Side-chain substitutions in a minibinder against a ubiquitin-like domain

An acidic surface is awkward to bind, because its carboxylates are well solvated and a partner must compensate for the water it displaces. The site considered here, on a ubiquitin-like domain-containing protein from Bilateria, consisted mostly of loops in which aspartates and glutamates lay among scattered hydrophobic residues. All structures and binding outcomes were computed from models of the complex, and none was measured.

Target sequence: MVVRSTTMQIFVTGQTLHTLDVSNQDTVLDVKTRIAQLEGLLDCDLVLSCAGISLEDECILSESGVQDKCTLNVTSRLLGGKVHGSLARAGKVRGQTPKVSAT

Starting sequence of the 92-residue minibinder: SRAALRQSLDRLAIVMPKLANHYVRLFSPEQQAEIRREFAEVERRAMRDLEREYEANPGESAKAVKRRVAKRGRLEMKAIVARKAEEFRRAQ

Predicted complex (target, then binder):
Amino acid sequence: MVVRSTTMQIFVTGQTLHTLDVSNQDTVLDVKTRIAQLEGLLDCDLVLSCAGISLEDECILSESGVQDKCTLNVTSRLLGGKVHGSLARAGKVRGQTPKVSAT
Amino acid sequence: SRAALRQSLDRLAIVMPKLANHYVRLFSPEQQAEIRREFAEVERRAMRDLEREYEANPGESAKAVKRRVAKRGRLEMKAIVARKAEEFRRAQ
Repeated sequence: MVVRSTTMQIFVTGQTLHTLDVSNQDTVLDVKTRIAQLEGLLDCDLVLSCAGISLEDECILSESGVQDKCTLNVTSRLLGGKVHGSLARAGKVRGQTPKVSAT
Repeated sequence: SRAALRQSLDRLAIVMPKLANHYVRLFSPEQQAEIRREFAEVERRAMRDLEREYEANPGESAKAVKRRVAKRGRLEMKAIVARKAEEFRRAQ
């Protein structure tokens, strides 16, 4: 039987503060995609964190400790090796890299 | 149990295409078909691995096996991204 989803509200601090209605069964990646769309940047190497702990793309929000009214932070970075063709589709090409640590 | 395995398979079948769609957007439209073919194999392998590894590891929950397999698939996709990005760069 499929686990039933519940709706919750989370806050994500990127370029601005975003308030998102999400399912607790959404993945971390679902949130990253929505933030990339809202900020006009489809850079797939965004990193979400909660209380300083990085969240893995494939994990479900409820399994990652994300709860209603939690605040997440987003940071942009390149993939582990540079992806050809685009560092940032929003027109910044000089290699803005906020973090260089391993994933 | 069989129900726990089914639930985890259903979740993995949702998660893996989402990962693939996310990473394929790094490439130009004409490159994406090639990338999607490689990702599709990763997705198929992940589904087989979940079932096989769950049955082979009686001490692990289906959710734990799912998480391991999904992470492996994500890492495989990222490796494909890095390799294909370099290949396309050299072809320029």

In the starting model, helix 1 of the binder laid R11, V15 and L19 against target I60, E58 and L29, respectively, while K18 paired with target D30 and Y23 hydrogen-bonded to target D57. From helix 3, K66, K71 and R74 formed salt bridges with target E63, E56 and E58. Each candidate carried substitutions in the binder and was compared with the baseline, the best design up to that point.

Introduced together, R25Q and Q92R left predicted affinity about the same. In helix 1, R25 had rested on target L42, whereas glutamine found no lasting partner; loop position 92 had none in either form. The pose shifted and binder R67 reached target C59. The L42 contact appeared dispensable, and the baseline was retained.

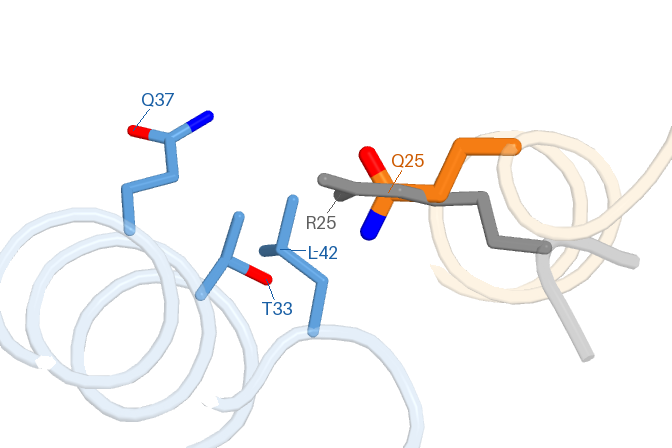
R25Q near target T33, Q37 and L42, with the old side chain in gray, the new one in orange and target residues in blue. Only one of the repeated predictions is pictured each time, with dashes for its possible hydrogen bonds; the text counts only contacts that most of the models share.

According to the model, L19M with Y23L probably lowered affinity. L19 had lain against target L29, and Y23 had touched target C44 while hydrogen-bonding to D57. Leucine cannot supply that bond, but the candidate had no reliable pose, and neither substitution could be blamed separately. Both were discarded.

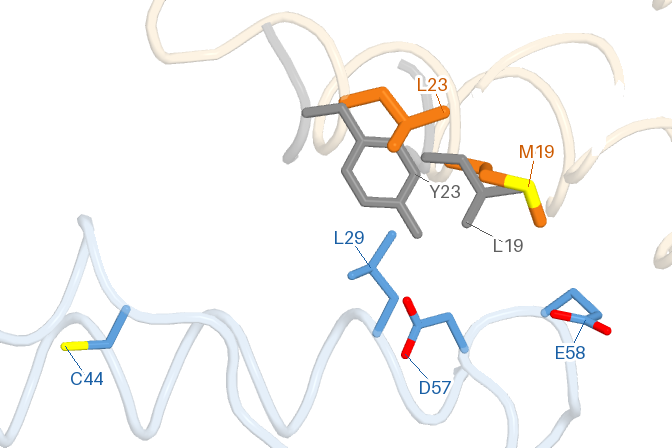
L19M and Y23L near target L29, C44, D57 and E58.

The binder was next changed by L26F, in the loop after helix 1, and enhanced binding was predicted. Leucine had contacted target L79, while phenylalanine only grazed L42 and D43. As the pose shifted, binder R67 gained a hydrogen bond to the backbone of target E63, and binder L19 left target L29, now lying against D57 and E58. The benefit may have come from this reseating more than from the ring's own contacts. The candidate became the baseline.

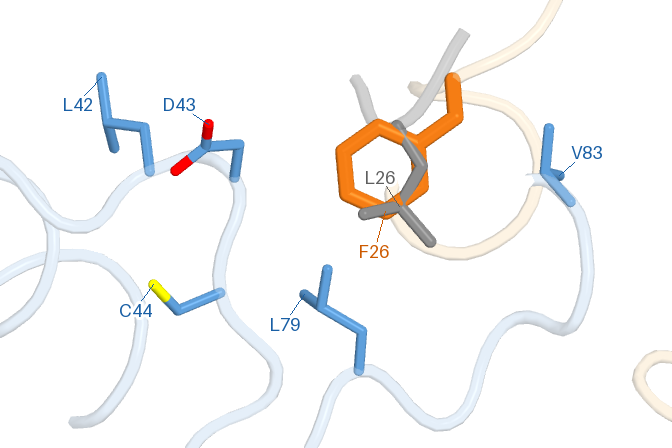
L26F near target L42, D43, C44, L79 and V83.

The candidate carrying F26Y and A70E was predicted to engage the target far less strongly than the baseline, and was set aside. No dependable pose emerged. A70, in helix 3, had sat against target E58, so glutamate there plausibly brought like charges together, although the hydroxyl added near target L42 and D43 could also have contributed.

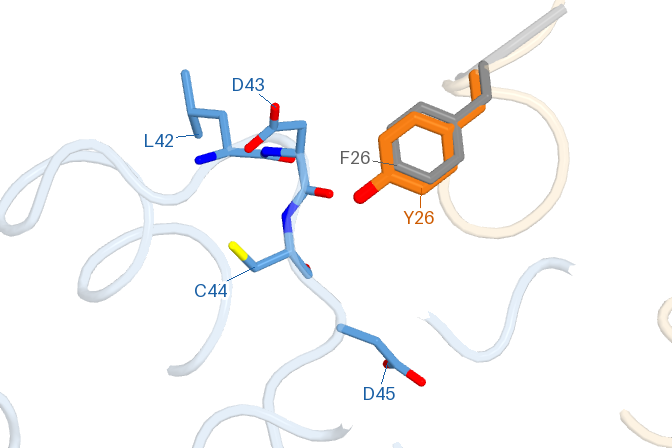
F26Y laid onto the earlier pose, near target L42, D43, C44 and D45.

Against the baseline, L19S lost heavily on predicted affinity. Leucine had covered target D57 and E58, and with serine the complex could not be modeled convincingly. This single substitution suggested that even beside acidic residues, a small polar group could not replace fitted nonpolar bulk. L19 was kept.

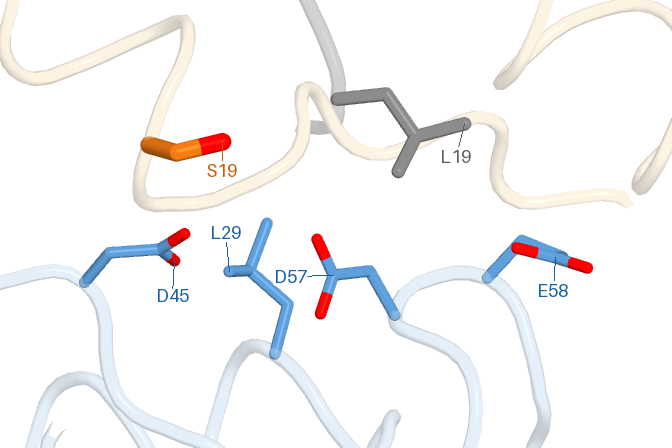
L19S laid onto the earlier pose, near target L29, D45, D57 and E58.

For F26I, the computed binding outlook was neutral. Light contact with target L42 and D43 gave way to equally light contact with L79 and L87, and binder R67 lost its backbone hydrogen bond. Neither that bond nor an aromatic ring therefore seemed essential. The baseline kept phenylalanine.

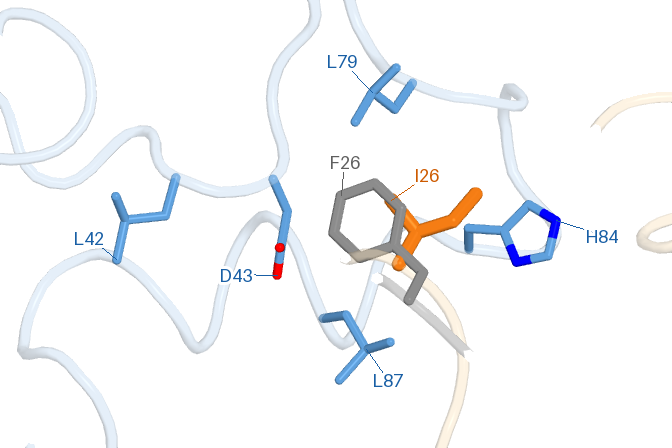
F26I near target L42, D43, L79, H84 and L87.

Introducing F26S and R67K compromised predicted affinity, and neither was adopted. Serine made no persistent contact in place of the ring's, and in the shifted pose K67 brushed target E58 instead of bonding to the E63 backbone. Lost hydrophobic bulk was a possible cause, though it was not isolated.

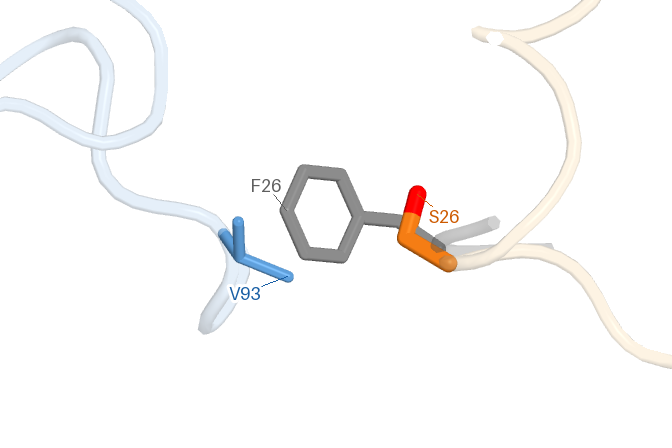
F26S near target V93, with the old binder laid onto the new pose.

In the model, K66Y with R67K probably did not alter affinity. In helix 3, position 66 exchanged its salt bridge with target E63 for a hydrogen bond to the E58 backbone, while K67 gave up arginine's bond to E63 and skimmed target C59. The pose moved and binder R11 paired with E63, perhaps compensating. The baseline stood.

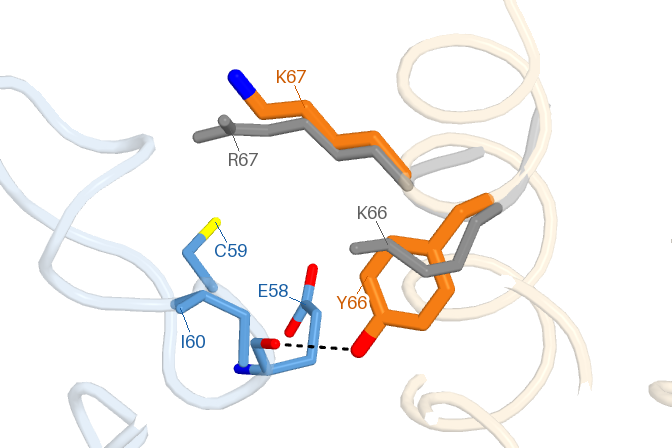
K66Y and R67K near target E58, C59 and I60, with the old binder laid onto the new pose.

When helix 1 was changed by K18E and L19Y, severely impaired binding was predicted, with no credible pose. Charge reversal would replace the K18 salt bridge to target D30 with repulsion, and tyrosine might crowd target D57 and E58, where leucine had fitted. Either could account for the result, and both were dropped.

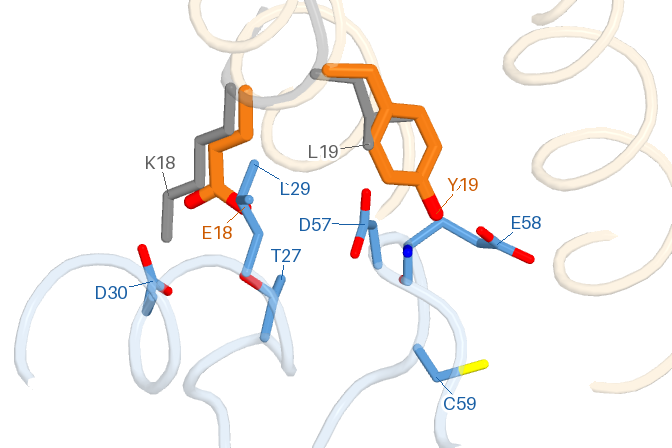
K18E and L19Y laid onto the earlier pose, near target T27, L29, D30, D57, E58 and C59.

The F26M candidate was expected to bind less strongly than the baseline, and was not retained. Methionine settled on target L79 instead of L42 and D43. Binder L19 returned from target D57 and E58 to L29, R25 regained target L42, and R67 lost its hydrogen bond. This resembled the starting arrangement, suggesting that position 26 influenced how the whole binder sat.

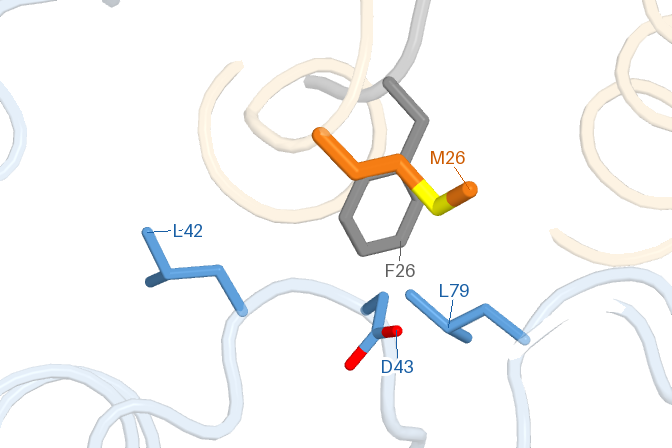
F26M near target L42, D43 and L79.

Q7E with R11K, both in helix 1, surpassed the baseline in predicted affinity. The pose shifted, and E7 rested on target V3, which glutamine had only grazed. K11 preserved arginine's contact with target I60 and added a salt bridge to E63. Lysine's nonpolar stem and charged tip suited these neighbors, although the gain belonged to the pair. Both were carried forward.

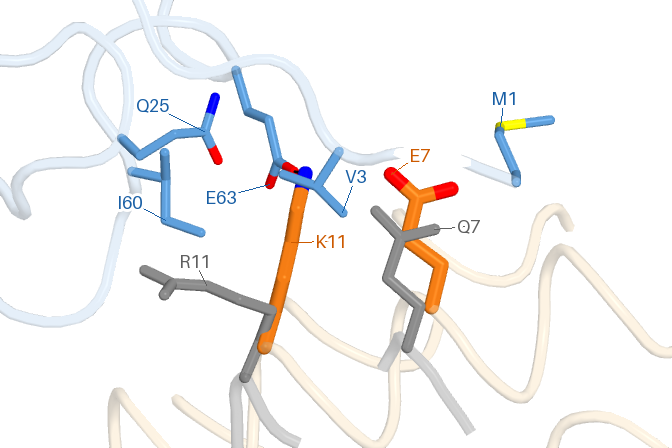
Q7E and R11K near target M1, V3, Q25, I60 and E63.

The predicted outlook for L19N with R25E was strongly negative, and no trustworthy pose was found. Asparagine removed the nonpolar cover from target D57 and E58, echoing serine. Glutamate replaced an arginine that only brushed target L42, but brought negative charge toward an acidic surface. The baseline was unchanged.

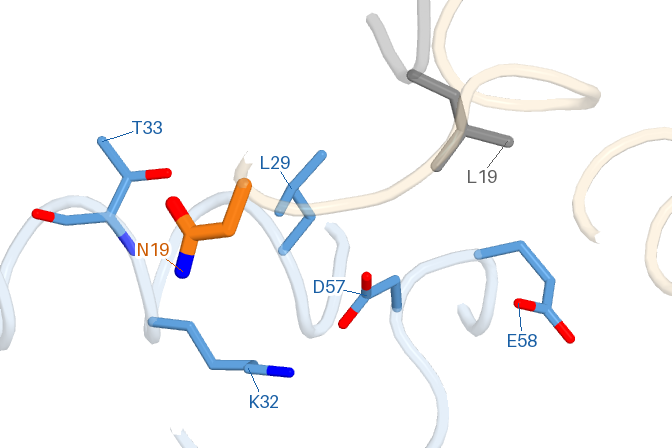
L19N laid onto the earlier pose, near target L29, K32, T33, D57 and E58.

Introduced into helix 3, K71H and K78L sharply reduced predicted affinity and left the pose unresolved. K71 had lain along target E56 and formed a salt bridge that the shorter, mostly neutral histidine would struggle to keep. K78 had no stable partner, making position 71 the likelier cause, although both substitutions removed positive charge. Neither was kept.

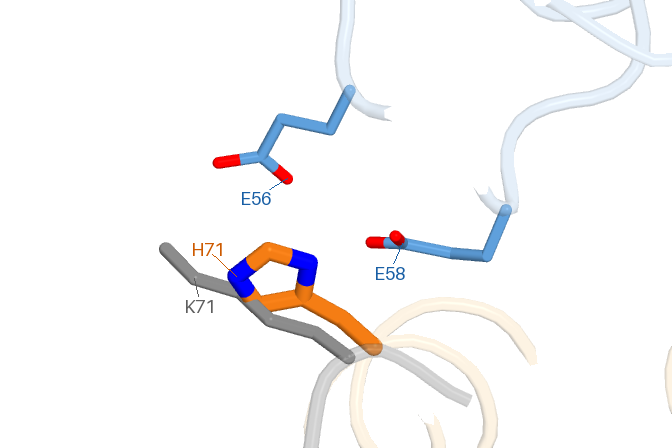
K71H laid onto the earlier pose, near target E56 and E58.

By the model's estimate, L19I probably weakened binding. Isoleucine still touched target E58 but no longer D57. In the shifted pose, binder Y23 lost its bond to target D57 and R74 its packing against E58, which new polar contacts from H22 and R25 to target D43 apparently did not offset. Because the two side chains are isomers, shape seemed to matter, and leucine stayed.

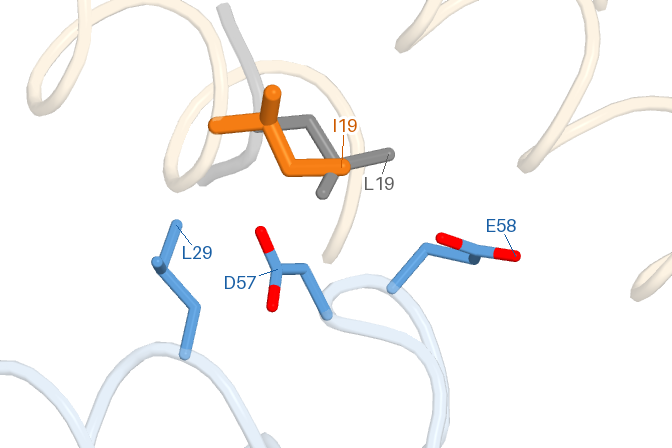
L19I near target L29, D57 and E58.

With the binder changed by L19F and R89Q, a large impairment was predicted. The ring contacted target L29 and E58 instead of D57 and E58, and Q89 lost arginine's faint contact with target K99. The binder shifted, gaining contacts with target D26, T27 and D43, but its V15 left target E58, Y23 left D57 and F26 left L42. An oversized residue at position 19 was the more plausible cause. The candidate was discarded.

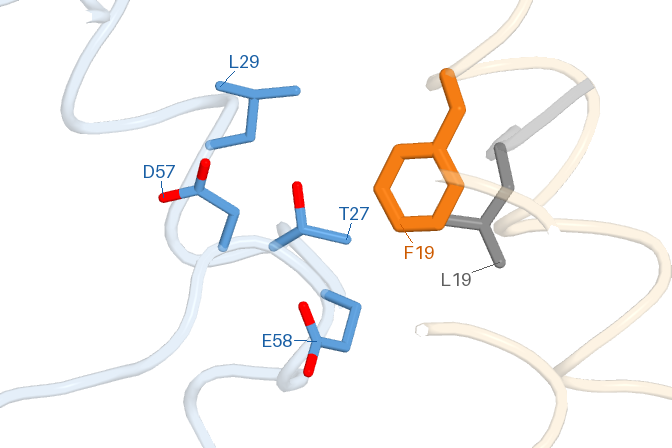
L19F near target T27, L29, D57 and E58.

The candidate with V15I and K66R was predicted to engage the target more strongly than the baseline, and replaced it. In helix 1, isoleucine kept valine's contact with target E58 and also reached I60, while R66 maintained the salt bridge to target E63. The added nonpolar contact offered an explanation, but neither substitution was tested alone.

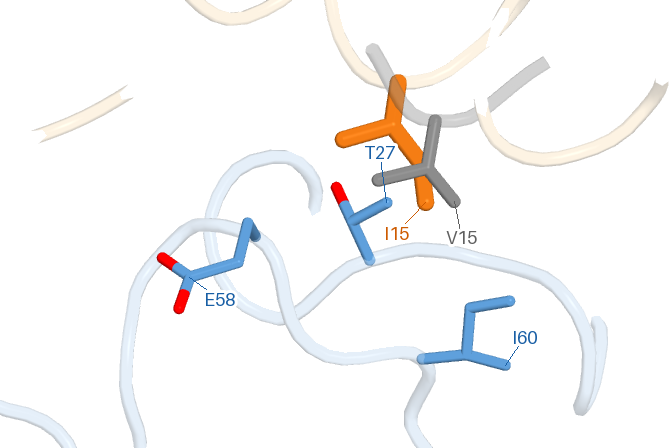
V15I near target T27, E58 and I60.

This was the best design overall. It combined Q7E, R11K, V15I, L26F and K66R, had a confidently modeled interface, and was predicted to bind far better than the starting design.

Final sequence: SRAALRESLDKLAIIMPKLANHYVRFFSPEQQAEIRREFAEVERRAMRDLEREYEANPGESAKAVRRRVAKRGRLEMKAIVARKAEEFRRAQ

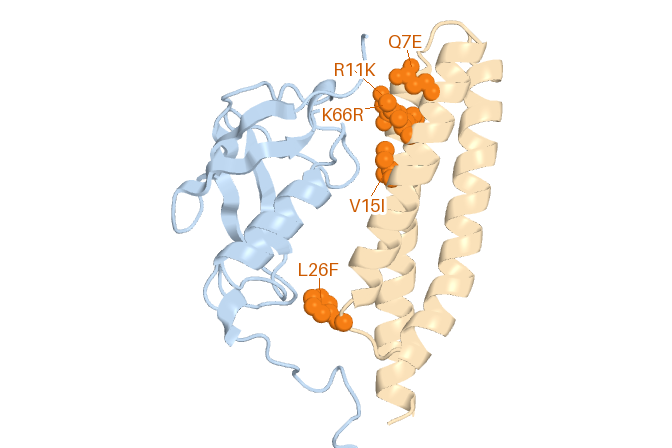
The final complex, with the target in pale blue, the binder in pale orange and side chains differing from the start as orange spheres.

The predictions favored a binder that covered target D57, E58 and I60 with well-fitted aliphatic side chains and met the surrounding carboxylates with positive charge. Leucine was preferred at binder position 19, with isoleucine at 15 and a small alanine at 70 in the best design. Around them, K18 paired with target D30, K11 and R66 with E63, K71 with E56, and R74 with E56 and E58. Binder Y23 hydrogen-bonded to target D57, and H22 lay against L29. Position 26 favored phenylalanine or isoleucine over methionine or leucine, while positions 25, 66 and 67 tolerated some change.

The clearest thing to avoid was replacing L19, since smaller, polar, differently branched and aromatic residues all appeared in candidates with weaker predicted binding. On the less direct evidence of paired substitutions, the predictions also disfavored acidic residues at binder positions 18 and 70, polar groups at 26, and the loss of Y23 or K71.